The starting design is an antibody Fv modelled against orotate phosphoribosyltransferase, with its heavy and light chains gathered around a set of the target's strands and loops.

Target sequence: MPVNPEYRSRLLELIRREAVRLGEVKLSKGSTSPYYIDCRMVTTHPEGAFLLGEVILDMLEGMAVDAIGGPTLGADPIVGAVCYASYCRNRPLPGFIVRKAAKEHGLQKMIEGHLRPGANVVVVEDVLTTGGSVLEAIGEIVKAGGKVVQIIGIVDRLQGARERFEAAGHRFTPIFTKTDLGLQ

Starting design: VH: EVQLLESGGGVVQPGGSLRLSCAASGFTFSRSVMNWVRQAPGRGLEWVSAILSNGAYTYYADSVKGRFTISRDNSKNTLYLQMNSLRAEDTAVYYCAKFFPDEGEDDDSKYNNYWGQGTLVTVSS VL: DIVMTQSPLSLPVTPGEPASISCRSSQSLYNSIVGNALDWYLQKPGQSPQLLIYLASNRASGVPDRFSGSGSGTDFTLKISRVEAEDVGVYYCMQTFPNVFTFGQGTRLEIK

Binder residues carry H: or L: and are numbered sequentially along each chain; target residues have no prefix. Every structure and outcome here is a prediction from computer-built interfaces, not a measurement.

Both chains surround Leu22. H:Phe100 rests on Glu24 and Pro34, H:Glu103 forms salt bridges with Arg157 and Lys178, and the first light-chain loop reaches Tyr36, Asp38 and Arg40. Each variant is built on, and compared with, the best design so far, called the incumbent.

What happens with L:Y54L and L:N99W? The variant ranks far worse. Framework residue L:Tyr54 lay against Lys26, whereas leucine finds no steady partner. L:Asn99 touched Arg21 and hydrogen-bonded to the Leu22 backbone; tryptophan instead meets Val20, Leu22 and Leu183. The pose shifts and heavy-chain contacts with Leu22 and Pro34 disappear, suggesting that the large ring fits poorly.

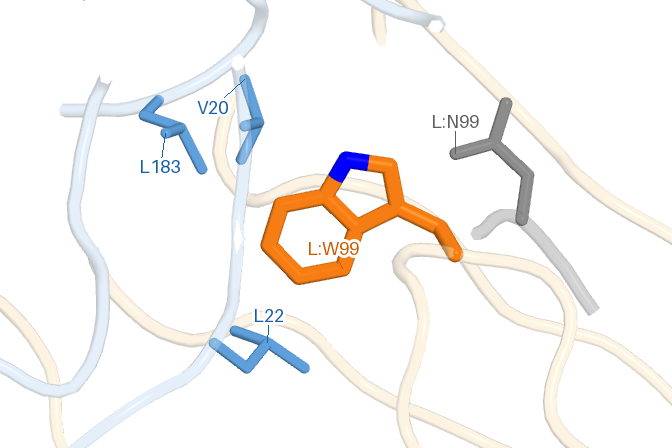
L:N99W near Val20, Leu22 and Leu183, with the old binder laid onto the new pose (old side chain gray, new orange, target blue). Throughout, dashed lines are the polar contacts of just the one model drawn; the text counts only contacts that most of the models share.

How do H:L52W and L:I33Y fare? They also rank far worse. H:Leu52 sat against Tyr35, and L:Ile33 against Tyr36 and Asp38. With both enlarged, the binder cannot be placed reliably, so crowding is only a guess.

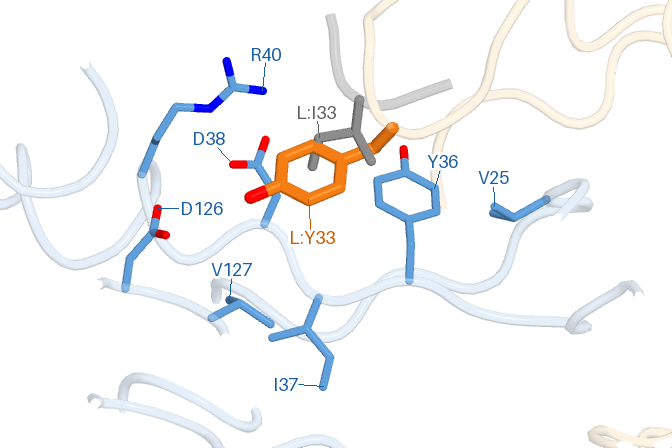
L:I33Y with Tyr36, Asp38 and Arg40.

What about pairing L:V34W with L:Y54L? The modelled interaction gets weaker. Tryptophan keeps the valine's contact with Val25 and adds Tyr36, while L:Leu54 leaves Lys26 and merely brushes Glu24 and Thr32. Nearby, L:Asn31 and L:Ser32 lose their hydrogen bonds to Tyr36 and Arg40, so the extra bulk may unsettle this loop.

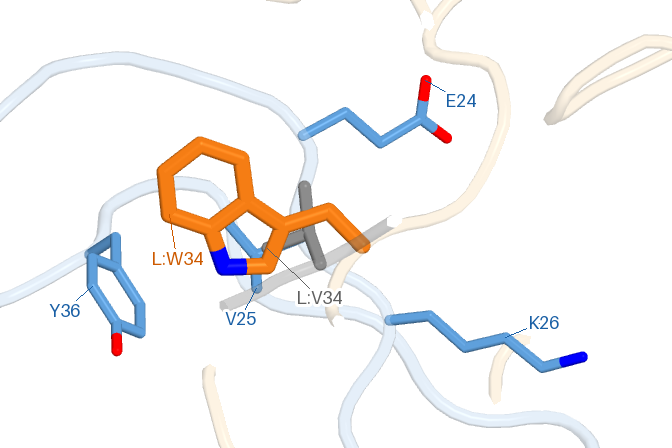
L:V34W with Val25 and Tyr36.

Do H:R31K and H:D107P change the ranking? It stays about level, and the incumbent remains. H:Arg31 only grazed Gln184, and lysine has no lasting contact. Proline reaches Gly30 and Ser31, where aspartate had no partner, but H:Tyr59 loses its bond to the Val20 backbone. Gains and losses may cancel.

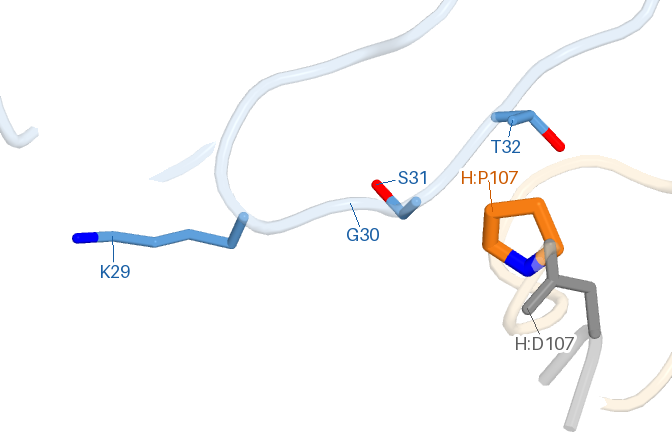
H:D107P with Gly30 and Ser31.

Where do H:A56E and H:E105S leave the design? It ranks better and becomes the incumbent. Neither original residue held a steady contact. Now H:Glu56 forms a salt bridge with the helix residue Arg16, while H:Ser105 just skims Ser31. The new charge pair is the likelier explanation, though the swaps are not tested separately.

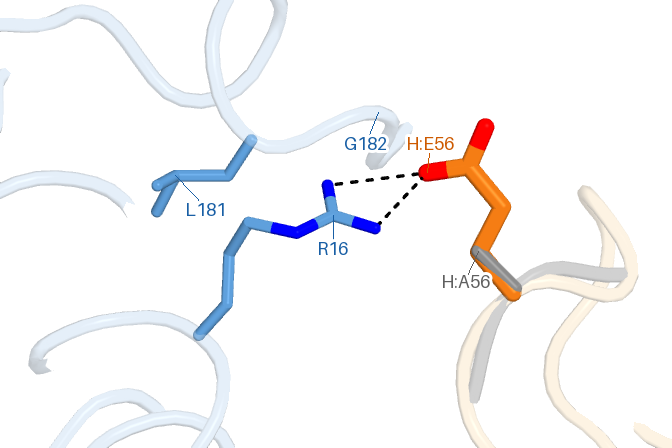
H:A56E with Arg16, Leu181 and Gly182.

What follows from H:G104Q and L:F101T? This pair ranks worse. Glycine lightly touched Ser31 and Thr32, and glutamine reaches Gln184 instead. L:Phe101 covered Leu22 and Gly23, but threonine hardly meets Leu22, which also loses H:Trp47 and H:Ala50. A small polar residue may suit this nonpolar spot poorly, or the heavy-chain loop may need glycine's flexibility.

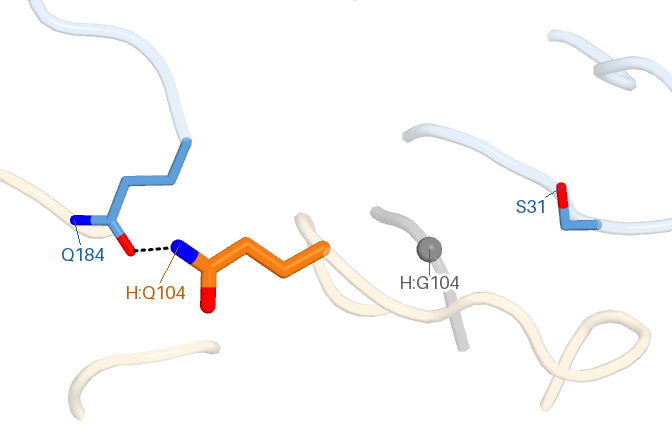
H:G104Q with Ser31 and Gln184.

How does the interface respond to H:S30R and H:Y59F? The modelled interaction weakens. The backbone of H:Ser30 hydrogen-bonded to Gln184, which arginine only grazes. H:Phe59 still lies on Leu22 but lacks the hydroxyl that bonded to the Val20 backbone. H:Tyr57 also loses its bond to Arg16, so the loss of polar contacts is a plausible cause.

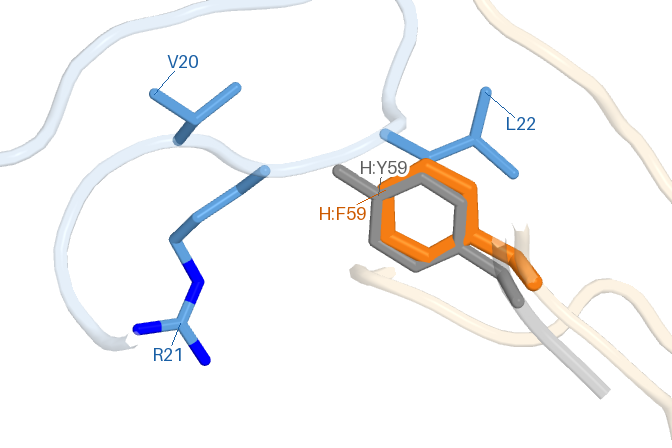
H:Y59F with Val20, Arg21 and Leu22.

What comes of H:Y57L and H:E103L? The ranking is essentially unchanged, so neither is kept. H:Leu57 stays against Arg16 and Val20 but gives up the tyrosine's hydrogen bonds and its Leu183 contact. H:Leu103 trades two salt bridges and a bond to Tyr35 for packing against Ser33, Pro34 and Gln184. Exposed salt bridges can be worth little, since their charges must shed water to pair, and the new packing may compensate.

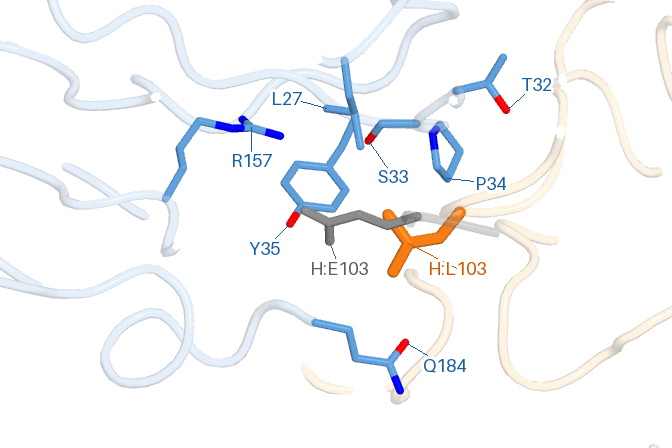
H:E103L with Pro34, Tyr35, Arg157 and Gln184.

How does a variant with H:Y111F and L:N99Y compare? It ranks far worse. H:Tyr111 hydrogen-bonded to Glu24, and L:Asn99 to the Leu22 backbone. No dependable pose emerges, so the new contacts are unknown, but an aromatic ring at L:99 again accompanies a large drop.

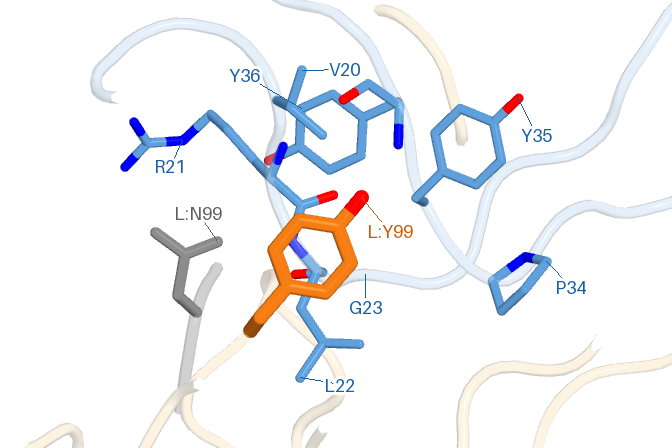
L:N99Y near Arg21, Leu22 and Tyr36, with the variant laid onto the earlier design's pose.

And if H:Y111F is combined with L:F101V? The modelled interaction gets stronger, and both swaps pass into the incumbent. H:Phe111 gives up the Glu24 bond and settles against Thr32. L:Val101 loses most of the phenylalanine's contact, but H:Phe100 now reaches Leu22 and H:Pro101 meets Pro34, repacking that may explain the gain. Since H:Y111F is tolerated here, L:N99Y is the likelier cause of the previous drop.

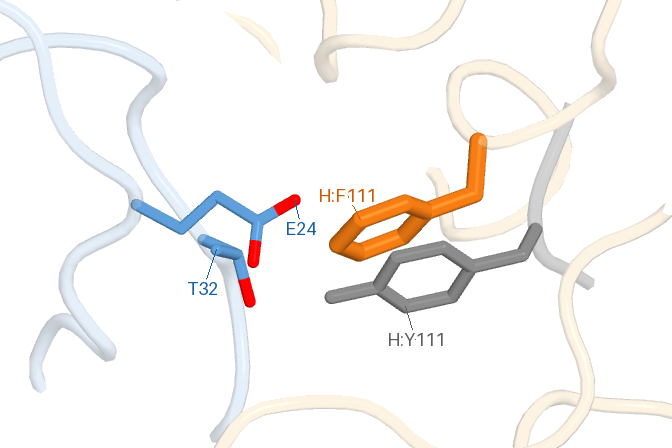
H:Y111F with Glu24 and Thr32.

What is the effect of H:F100Y and L:V34A? Together they rank worse. Tyrosine touches the same Leu22, Glu24 and Pro34 as phenylalanine, while alanine contacts Val25 in place of the valine's Tyr36. Two hydrogen bonds to Gln184 go, but H:Glu103 gains bonds to Tyr35 and Arg157. These mixed changes do not clearly explain the result.

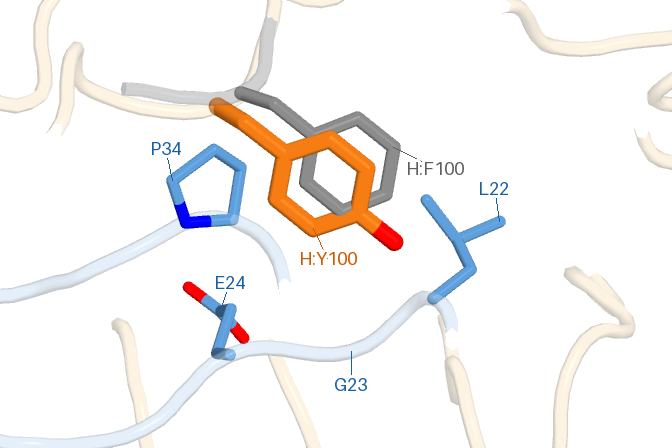
H:F100Y with Leu22, Glu24 and Pro34.

How do H:S53L and L:V101F perform? The variant ranks better and takes over as incumbent. H:Ser53 hydrogen-bonded to Gln184; leucine instead nestles against Tyr35 and Leu183. The restored L:Phe101 covers Leu22, which valine scarcely reached, and H:Val33 and H:Leu52 join it. Fuller nonpolar packing appears to outweigh the lost hydrogen bonds and a new approach of like charges, H:Arg31 and Lys178.

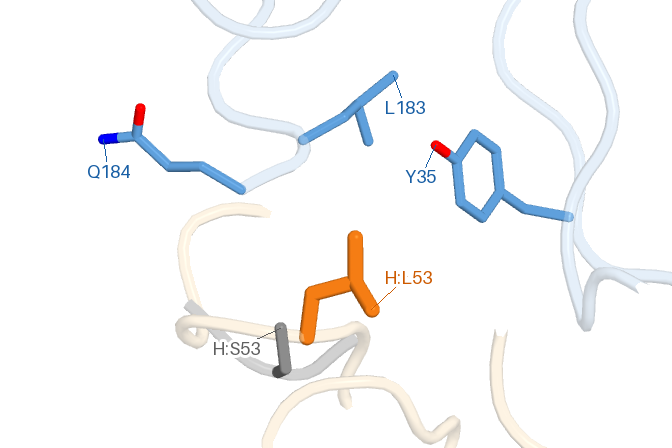
H:S53L with Tyr35, Leu183 and Gln184.

What do H:L52V and L:I33M bring? The modelled interaction becomes far weaker. H:Leu52 spanned Leu22, Tyr35 and Leu183, whereas the shorter valine loses Tyr35 and only brushes the others. Methionine keeps the isoleucine's Tyr36 contact but drops Asp38, and L:Asn31 shifts its hydrogen bond from Asp38 to Tyr36. Both sites seem sensitive to shape.

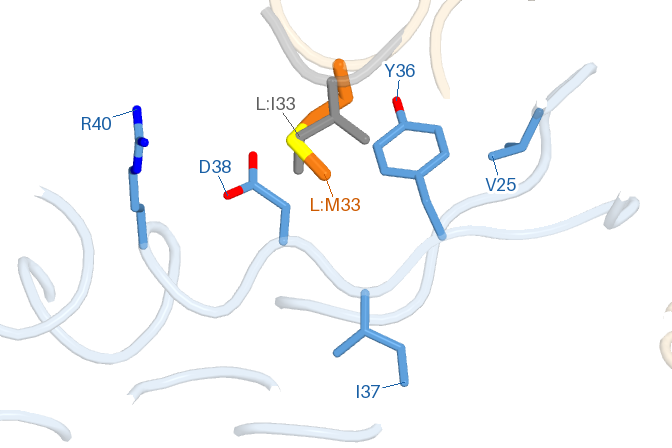
L:I33M with Tyr36, Asp38 and Arg40.

Where does a variant carrying L:I33F and L:P98N stand? It ranks worse than the incumbent. Phenylalanine retains both Tyr36 and Asp38, while asparagine loses the proline's faint touch on Leu22. Again L:Asn31 switches from Asp38 to Tyr36 and H:Tyr57 loses its Arg16 bond, hinting that replacing the isoleucine disturbs the wider fit.

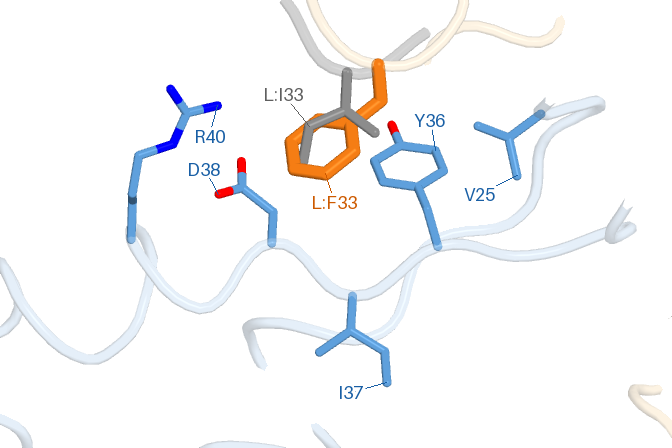
L:I33F with Tyr36, Asp38 and Arg40.

The best design overall carries H:S53L, H:A56E, H:E105S and H:Y111F, with its light chain back at the starting sequence. It ranks far better than the start, and its interface is predicted with confidence.

Final design: VH: EVQLLESGGGVVQPGGSLRLSCAASGFTFSRSVMNWVRQAPGRGLEWVSAILLNGEYTYYADSVKGRFTISRDNSKNTLYLQMNSLRAEDTAVYYCAKFFPDEGSDDDSKFNNYWGQGTLVTVSS VL: DIVMTQSPLSLPVTPGEPASISCRSSQSLYNSIVGNALDWYLQKPGQSPQLLIYLASNRASGVPDRFSGSGSGTDFTLKISRVEAEDVGVYYCMQTFPNVFTFGQGTRLEIK

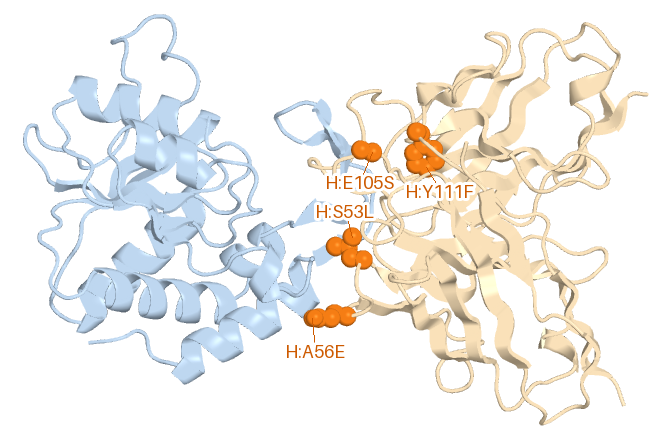
The whole final complex, with the target pale blue, the binder pale orange and side chains that differ from the start as orange spheres.

Against this target, the predictions favor close nonpolar packing on Leu22, Pro34, Tyr35 and Leu183, supplied by leucines at H:52 and H:53 and phenylalanine at H:100. L:101 contributes too, with phenylalanine or valine each appearing in an improved design. Around this patch they favor glutamate at H:56 facing Arg16, serine at H:105 and phenylalanine at H:111 near Thr32 and Glu24, and tyrosine at H:59. On the light chain they favor asparagine at L:99 to bond with the target's backbone, and branched L:Ile33 and L:Val34 against Tyr36. H:Tyr57 and H:Glu103 appear more negotiable despite their polar contacts.

Because the swaps come in pairs, these preferences are inferences. The predictions argue most against aromatic rings at L:99, resizing H:Leu52 and replacing L:Ile33, and also disfavor changing L:Val34 or L:Tyr54.